# Fitting a nanobody to a (2Fe-2S)-binding protein

The surface our nanobody covers is built mainly from a loop rich in serine and cysteine and a helix that offers acidic side chains followed by small hydrophobic ones. It belongs to our target, a (2Fe-2S)-binding protein from Polyangiales.

Here is the target: MPEITFESHDGSQKKTVNAPDGGALADLIDDNSAPIPFSCRSASCATCHIEVLQGEDLLLPPEEDEKDVLDAVLSAPPRFRLACCAKLRPGDGKVTVRAQNEY

And here is the starting nanobody: QVQLQESGGGLVQPGGSLTLSCAASGYTDGIFLMGWFRQAPGKENEGVAAIMLDYGRTTYADSVKGRFTISRDNAKDTVYLRMNSLKPEDTAIYYCASYKGIEGTHKHDKYWGQGTQVTVSS

A model of the two together, with the target as the first chain:
């Protein structure tokens, strides 16, 4: 059952979610009040920029628009992702992501 | 529907300074990220700096950190790249890019300027 931990930029806040069916990180973050900031939600800003500290393989690969924004902010998958675009695979494992921006 | 116009390029001696600007016009609502890329002859396009327009956070390539500063005007439709301590390796065509979100999707339109030449030579 994938377990995902969302960490704030400075690491002071953490939220761990069990998501047996996987799902969009944006939904998991919203439903659980996880400490990852959003603004555009349309792959046109980088507010939801995250570093994947653990479990990169448990996220579905990024599509073109996500890659474009990561490239613009001098970043790259799979280590870095946009939480508004990322989706968690169903199954077993642990994922940890950390916000690159603060509210 | 969005036009980007770069300016400020030119010839400068090593150690010199230039400031590039990029003005966005047209239907600019929904642009929250702008950045600079550069392409030297025979090399691939590379990212230089980016700014999140509402948030103000900036990102820089390691090769330009401490020398280049990206900023924006109060209206958030113009970004600047202040380049100090210029080196011959900074010689390139500099391009501005912007990313406009498509409402209701996780997709964007990407816009490029025409480019402005920066040449650093003694």
């Amino acid at each position: 059952m994938p377990e995902i931990t969302f960490e704030s930029h400075d690491g002071s806040q953490k939220k761990t979610v069990n998501a047996p069916d996987g799902g969009a990180l944006a939904d998991l973050i919203d439903d659980n009040s996880a400490p990852i900031p959003f603004s555009c939600r349309s792959a046109s800003c980088a507010t939801c920029h995250i570093e994947v500290l653990q479990g990169e393989d448990l996220l579905l690969p990024p599509e073109e628009d996500e890659k474009d924004v990561l490239d613009a902010v001098l970043s790259a998958p799979p280590r870095f992702r946009l939480a508004c675009c990322a989706k968690l695979r169903p199954g077993d494992g642990k994922v940890t992501v950390r916000a690159q921006n603060e509210y | 529907q969005v036009q980007l116009q770069e300016s400020g390029g030119g010839l400068v001696q090593p150690g010199g300074s230039l400031t590039l600007s990029c003005a966005a016009s047209g239907y600019t609502d929904g642009i929250f990220l702008m950045g600079w890329f550069r392409q030297a002859p025979g090399k691939e396009n590379e990212g230089v700096a980016a700014i999140m327009l509402d948030y103000g956070r900036t990102t820089y390539a390691d090769s330009v950190k401490g020398r280049f500063t990206i900023s924006r005007d109060n209206a958030k439709d113009t970004v600047y790249l202040r380049m100090n301590s210029l080196k011959p390796e900074d010689t390139a065509i500099y391009y501005c890019a912007s990313y406009k979100g498509i409402e209701g999707t996780h997709k964007h339109d990407k816009y490029w300027g025409q480019g402005t030449q920066v040449t650093v030579s003694s």

Numbering runs sequentially along each chain, without an antibody scheme. At the outset, the binder's CDR3 spans the target loop around Ser44 and the helix at Asp65 and Asp68. CDR1 meets target Cys45 and Val73, while CDR2 reaches Ala46, Thr47 and the C-terminal tail.

Every structure and every change in binding we discuss is a prediction, with no measurement behind it. Each candidate is made from, and compared with, the best design so far, which I call the parent sequence.

## p.Phe32His

We begin in CDR1 with p.Phe32His, and the calculation is indifferent. Histidine rests against target Cys45 as phenylalanine does, so either ring seems to serve. Binder Lys107 loses its salt bridge to target Glu63, and we keep the parent sequence.

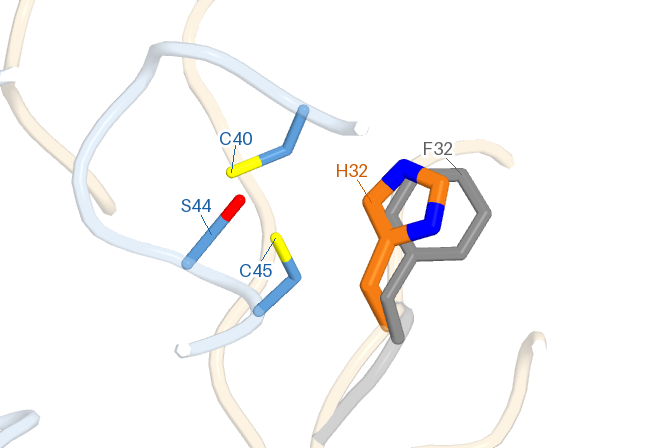
Here is p.Phe32His beside target Cys40, Ser44 and Cys45, with the old side chain gray, the new one orange and target residues blue. Throughout, dashed lines are the polar contacts of just the one model drawn; the discussion ignores those that don't recur across predictions.

## p.Met52Ile

In CDR2, p.Met52Ile is neither favored nor disfavored. Methionine reaches target Ala46, Thr47 and Asn101, whereas the shorter, branched isoleucine keeps only Ala46. Binder His108 and Lys110 also lose polar links to target Asp68. The contacts do not explain why this costs so little. Methionine stays.

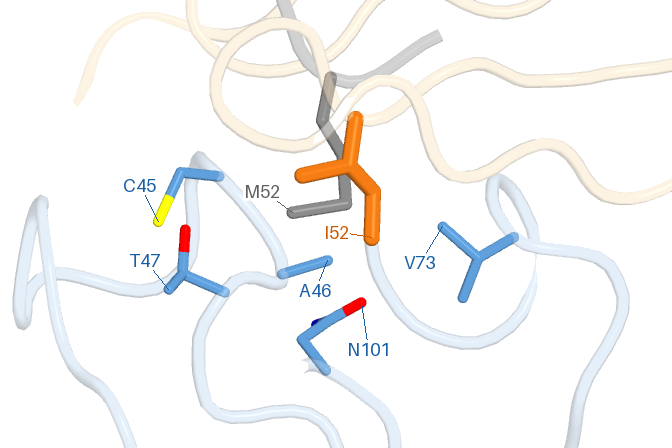
The swap p.Met52Ile appears with target Ala46, Thr47 and Asn101.

## p.Gly101Pro

The calculation favors p.Gly101Pro, in CDR3. Glycine's backbone hydrogen bond to target Ser44 gives way to a proline ring lying against that residue. The backbones of binder Thr105 and Lys107 gain hydrogen bonds to target Ser42, and binder Tyr99 trades target Asp68 for Val69. Proline restricts the backbone, so it may hold CDR3 in a shape that suits the target loop. This becomes the parent sequence.

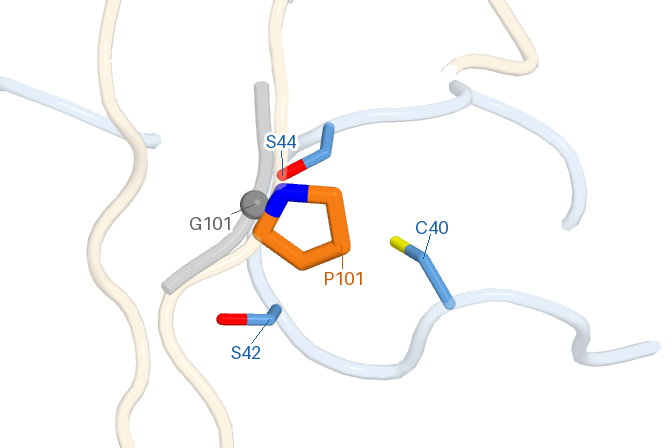
Target Cys40, Ser42 and Ser44 are drawn around p.Gly101Pro.

## p.Arg57Ser + p.Thr105Gly + p.His106Asp

Together, p.Arg57Ser + p.Thr105Gly + p.His106Asp are disfavored. In CDR2, serine gives up arginine's hydrogen bonds to target His49 and Asn101. In CDR3, the backbone bonds from positions 105 and 107 to target Ser42 disappear, while position 106 only grazes the target before and after. Lost hydrogen bonding is a plausible cause, but we cannot blame any one swap.

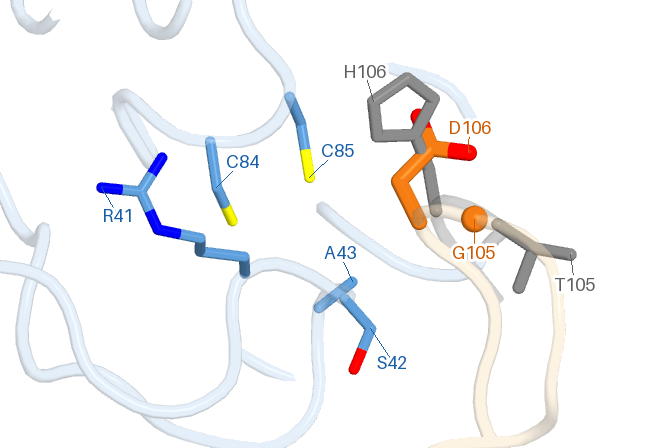
We see p.Thr105Gly + p.His106Asp near target Arg41, Ser42 and Cys84.

## p.Leu33Gly + p.Tyr99Trp + p.Thr105Ile

The candidate p.Leu33Gly + p.Tyr99Trp + p.Thr105Ile is strongly disfavored, and it cannot be placed reliably on the target. In the parent sequence, Leu33 touches target Cys45 and Val73, Tyr99 spans Ser44, Val69 and Ala72, and Thr105 bonds to Ser42. Opening a gap while adding bulk elsewhere could spoil the fit, although the effects are inseparable here.

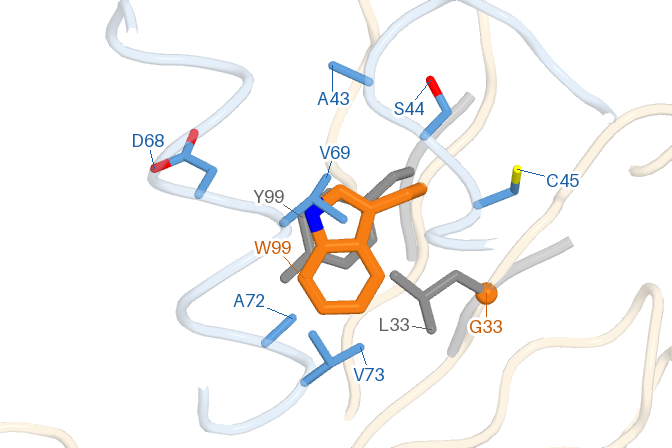
Laid onto the parent sequence's pose, p.Leu33Gly + p.Tyr99Trp appear with target Ser44, Cys45, Ala72 and Val73.

## p.Phe32Ser

With p.Phe32Ser, the calculation shows no real preference. Serine sits against target Cys45 and hydrogen-bonds to the backbone of Ser44 and Cys45, where phenylalanine now makes only glancing contact. Binder Leu33, Tyr99 and His108 each give up an interaction, which may cancel the gain. We keep phenylalanine.

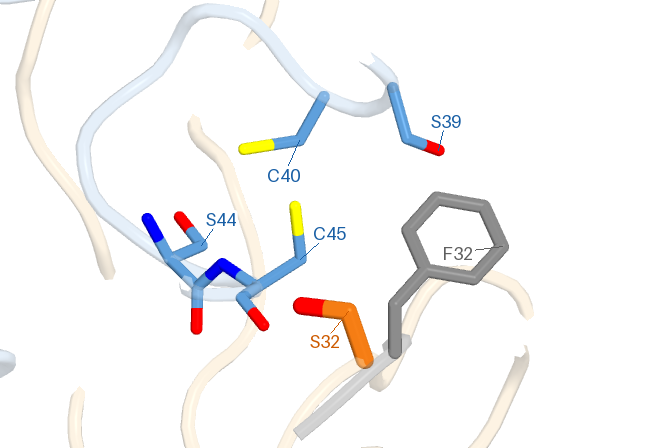
This view shows p.Phe32Ser with target Ser39, Cys40, Ser44 and Cys45.

## p.Met52Glu

The swap p.Met52Glu is favored by the calculation. Where methionine simply leans on target Ala46, Thr47 and Asn101, glutamate hydrogen-bonds to the backbone of Ala46 and Thr47 and to the Thr47 side chain, still touching Ala46. A carboxylate is a good partner for backbone amides and hydroxyls, which may be its advantage over both methionine and isoleucine. Binder Phe32 and Pro101 also extend their contact with the loop, though Tyr55 loses its bond to target Glu102. We carry Glu52 forward with Pro101.

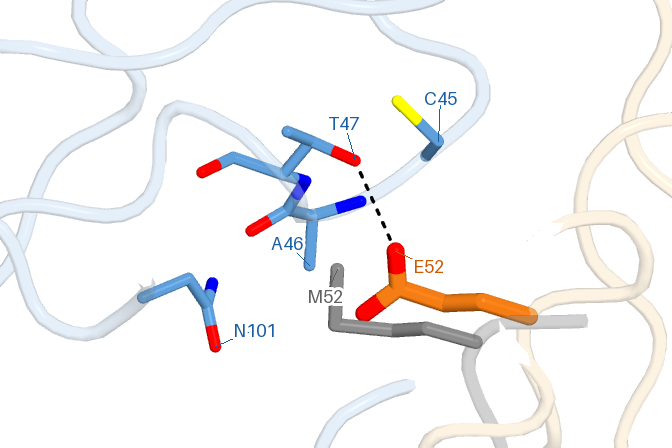
Around p.Met52Glu are target Cys45, Ala46, Thr47 and Asn101.

## p.Thr59Ile + p.Pro101Ser + p.His108Tyr

The calculation heavily disfavors p.Thr59Ile + p.Pro101Ser + p.His108Tyr and finds no dependable arrangement for the complex. In the parent sequence, Thr59 meets target Val73 and Leu74, Pro101 meets Ser42 and Ser44, and His108 ties Ala43 in the loop to Asp65 and Asp68 in the helix. A looser CDR3 or an oversized ring might be responsible, but no swap is isolated.

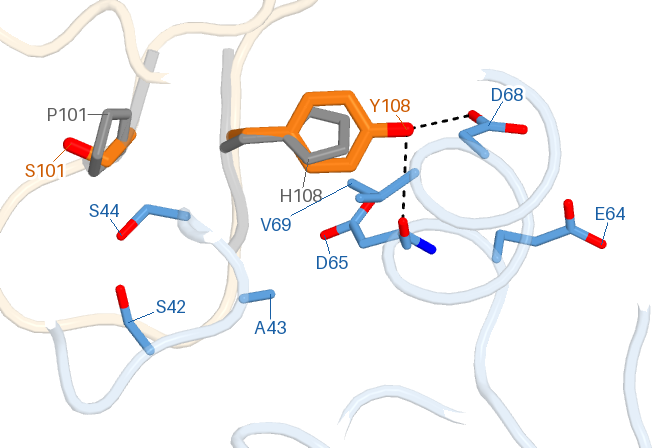
Here p.Pro101Ser + p.His108Tyr are drawn with target Ser42, Ala43, Ser44, Asp65 and Asp68.

## p.Tyr55Phe

Removing a CDR2 hydroxyl through p.Tyr55Phe is disfavored. Both rings merely brush target Ser39 and Thr47, and elsewhere binder Pro101 loses touch with target Ser42. These contacts offer no clear explanation.

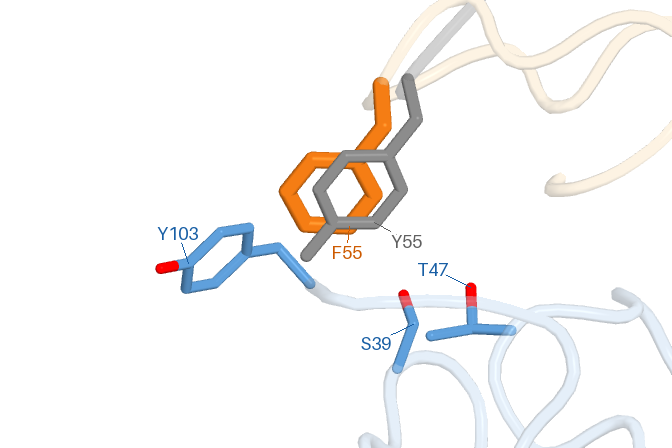
Target Ser39, Thr47 and Tyr103 accompany p.Tyr55Phe.

## p.Thr105Asp

For p.Thr105Asp, predicted binding is essentially unchanged. Threonine's backbone bond to target Ser42 goes, and aspartate finds no lasting partner. Binder Lys107 and His108 also shed contacts, but Arg57 gains a bond to the backbone of target Glu102 and His106 reaches target Cys85, perhaps compensating. The parent sequence stands.

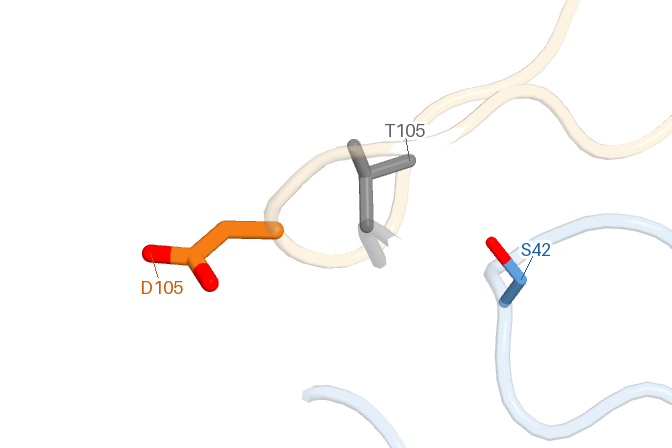
The swap p.Thr105Asp is shown beside target Ser42.

## p.Glu103Arg

Reversing a CDR3 charge with p.Glu103Arg is neither favored nor disfavored. Neither side chain engages the target consistently, which probably explains the tolerance. This candidate is not adopted.

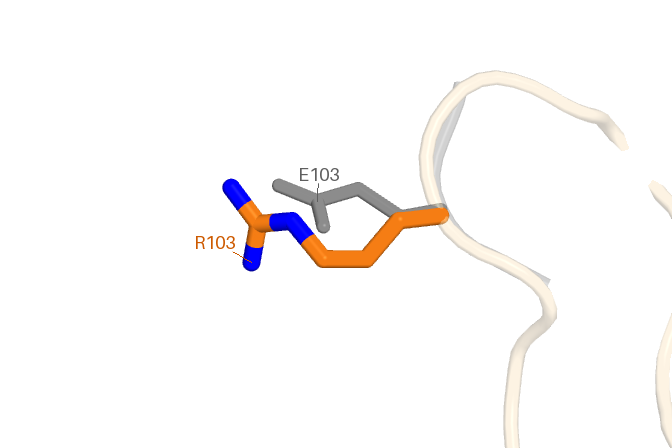
We see p.Glu103Arg with no target residue near enough to draw.

## p.Ala50Leu + p.Tyr99Ile + p.Lys107Asn

The combination p.Ala50Leu + p.Tyr99Ile + p.Lys107Asn is disfavored by a wide margin, leaving no trustworthy pose. Beforehand, binder Ala50 sits lightly by target Ala72 and Val73, Tyr99 covers Ser44, Asp68 and Ala72, and Lys107 links Ser42 with Asp65. Crowding the helix, losing the aromatic ring or removing a positive charge near an acid could each contribute.

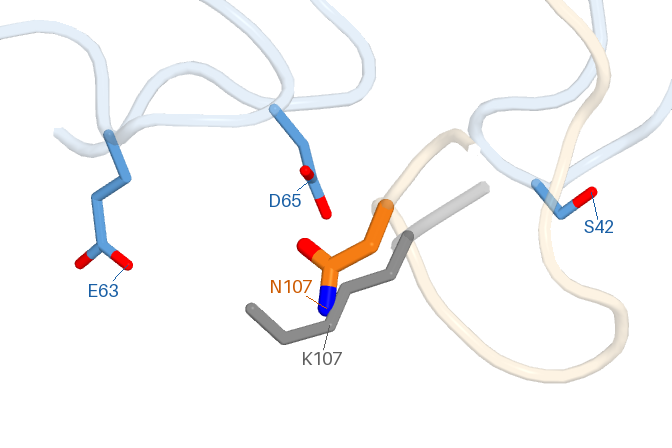
This view places p.Lys107Asn among target Ser42, Glu63 and Asp65.

## p.Thr59Asn

Back in CDR2, p.Thr59Asn is strongly disfavored. Threonine nestles against target Val73 and Leu74, but asparagine retains only Val73, and binder Pro101 slips from target Ser42. My inference is that a polar amide poorly replaces threonine's compact, methyl-bearing branch on this hydrophobic patch.

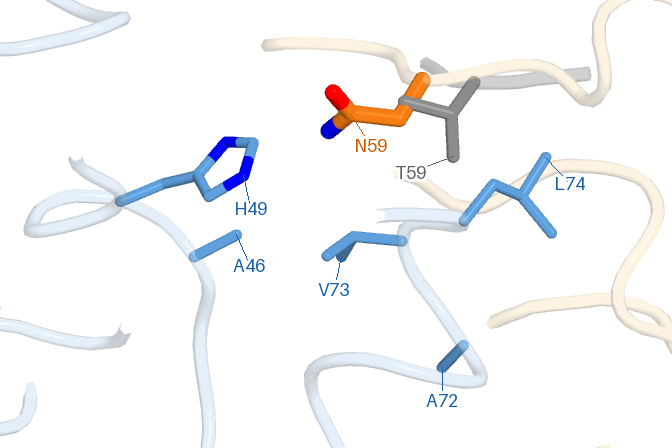
Target Ala72, Val73 and Leu74 appear near p.Thr59Asn.

## p.Ile102Leu + p.Glu103Arg + p.Lys110Arg

The calculation favors the CDR3 set p.Ile102Leu + p.Glu103Arg + p.Lys110Arg. Arg110 preserves lysine's salt bridge to target Asp68 and also lies against that residue, as a broad guanidinium group can. Binder position 102 still only skims target Ser42, and Arg103, neutral earlier on its own, has no stable partner. The contacts suggest a role for Arg110, but no candidate isolates it. All three swaps enter the parent sequence.

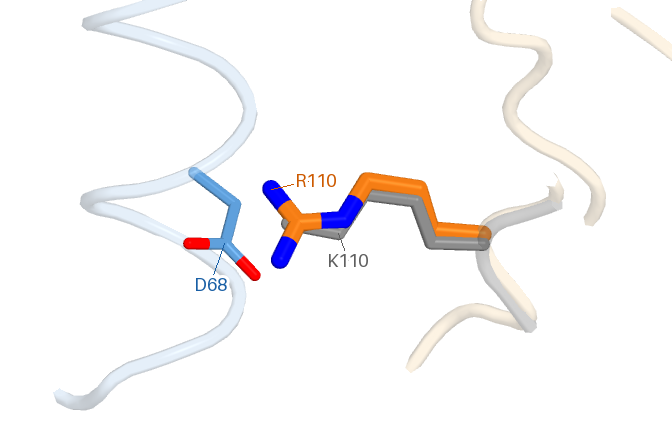
Here p.Lys110Arg is drawn with target Asp68.

## p.Thr105Ile

On its own, p.Thr105Ile is sharply disfavored. The backbone bond to target Ser42 vanishes, binder Glu52 loses its bond to target Ala46, and Lys107 leaves target Asp65, despite new contacts for binder Arg57 and His106. Aspartate lost the same Ser42 bond without penalty, so that loss is not a sufficient explanation. Perhaps this position tolerates polar side chains better than a bulky hydrophobic one.

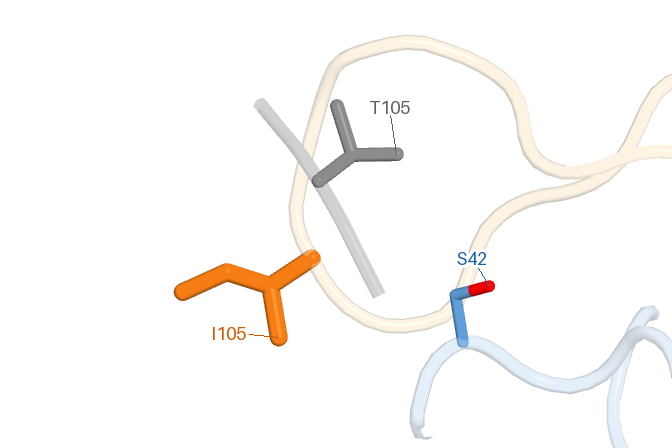
Target Ser42 is shown next to p.Thr105Ile.

## p.Phe32Arg + p.Glu52Arg + p.Thr59Ala

The calculation strongly disfavors p.Phe32Arg + p.Glu52Arg + p.Thr59Ala and cannot settle on a convincing complex. In the parent sequence, Phe32 covers target Ser39, Cys40, Ser44 and Cys45, Glu52 bonds to Ala46 and Thr47, and Thr59 touches Val73 and Leu74. Arginine cannot accept hydrogen bonds as glutamate does, and alanine offers less surface than threonine, but we cannot apportion the damage.

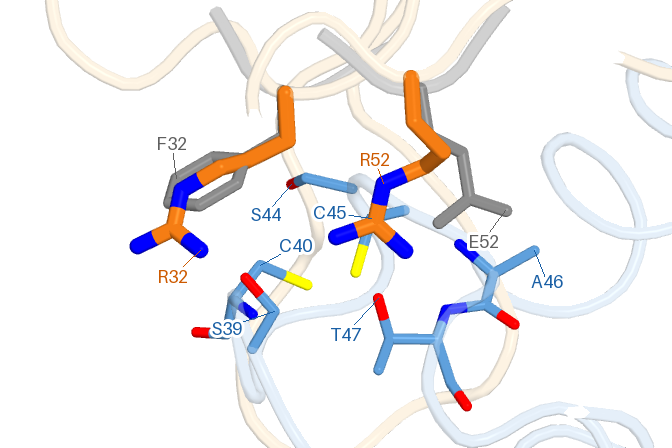
Superimposed on the parent sequence's pose, p.Phe32Arg + p.Glu52Arg appear with target Cys40, Cys45, Ala46 and Thr47.

## p.Pro101Asn

The swap p.Pro101Asn is heavily disfavored. Proline's close fit to target Ser42 and Ser44 becomes a faint touch on Ala43 and Ser44. Binder Glu52 also loses its bonds to the target backbone, while the contacts of Phe32 and Tyr55 rearrange. Such widespread change fits the idea that proline helps position the binder on the loop.

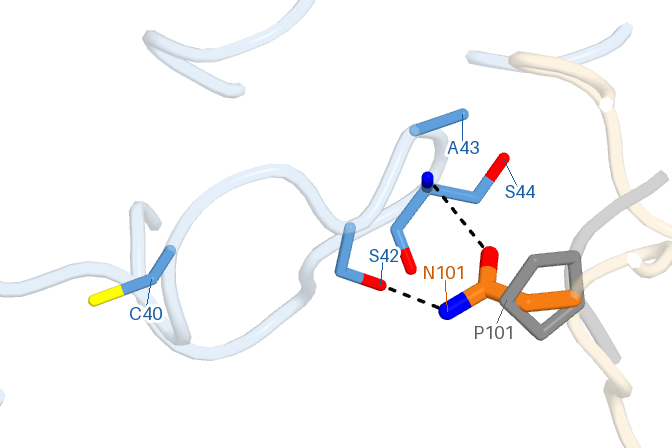
Around the binder's p.Pro101Asn are target Cys40, Ser42, Ala43 and Ser44.

## p.Leu33Asn

In CDR1, p.Leu33Asn is greatly disfavored, and its placement on the target becomes uncertain. Leucine rests on target Val73. Asparagine is similar in size but polar, so hydrophobic character seems to matter here, consistent with the earlier combination that contained glycine at this position.

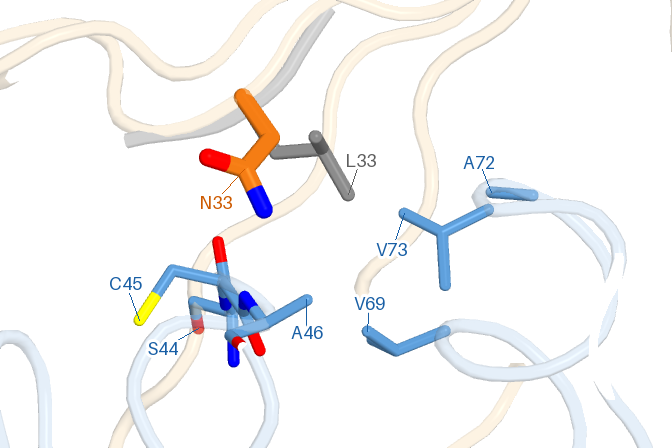
Laid onto the parent sequence's pose, p.Leu33Asn is shown with target Cys45, Val69 and Val73.

## p.Thr59Asp

The calculation disfavors p.Thr59Asp by a large margin. Like asparagine, aspartate keeps target Val73 but loses threonine's contact with Leu74. Both lack the methyl group, and a charge beside hydrophobic side chains probably adds a cost for shedding water.

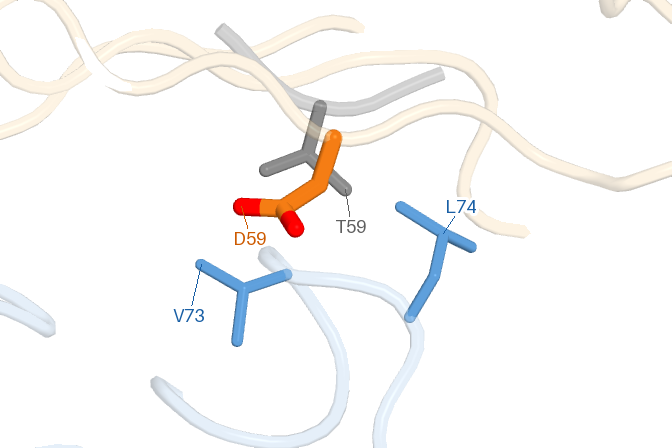
We see p.Thr59Asp beside target Val73 and Leu74.

## What this target asks of a binder

The best design overall carries p.Met52Glu + p.Gly101Pro + p.Ile102Leu + p.Glu103Arg + p.Lys110Arg. The calculation strongly favors it over the start, with moderate confidence in the predicted interface.

Here is its sequence: QVQLQESGGGLVQPGGSLTLSCAASGYTDGIFLMGWFRQAPGKENEGVAAIELDYGRTTYADSVKGRFTISRDNAKDTVYLRMNSLKPEDTAIYYCASYKPLRGTHKHDRYWGQGTQVTVSS

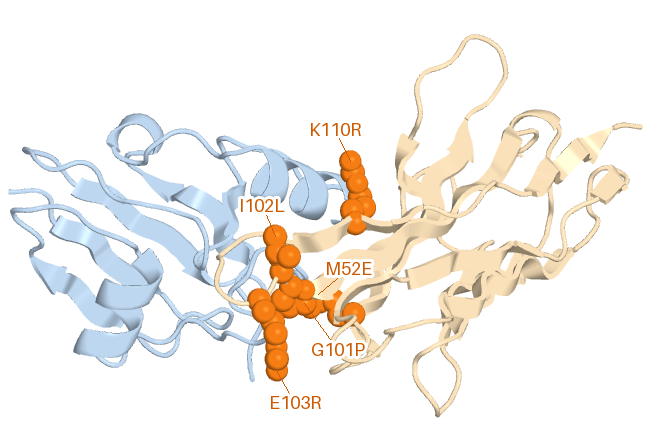
The whole final complex shows the target in pale blue, the binder in pale orange and the side chains that differ from the start as orange spheres.

Along the target loop, the predictions favor a glutamate at binder position 52 to accept hydrogen bonds from Ala46 and Thr47, and a proline at binder position 101 against Ser42 and Ser44. At the target's hydrophobic Val73 and Leu74, they favor keeping binder Leu33 and Thr59. Binder Tyr99 and His108 bridge loop and helix, and Arg110 pairs with target Asp68, although these positions change only in combinations.

There is some freedom at binder position 32, where histidine and serine are tolerated, and at 103, which takes either charge. The predictions argue against asparagine at binder positions 33, 59 or 101, aspartate at 59, isoleucine at 105 and removal of the Tyr55 hydroxyl. Overall, they favor hydrogen-bond partners and a restrained CDR3 for the loop, a positive charge by the helix's acidic patch, and nonpolar contact over its hydrophobic end.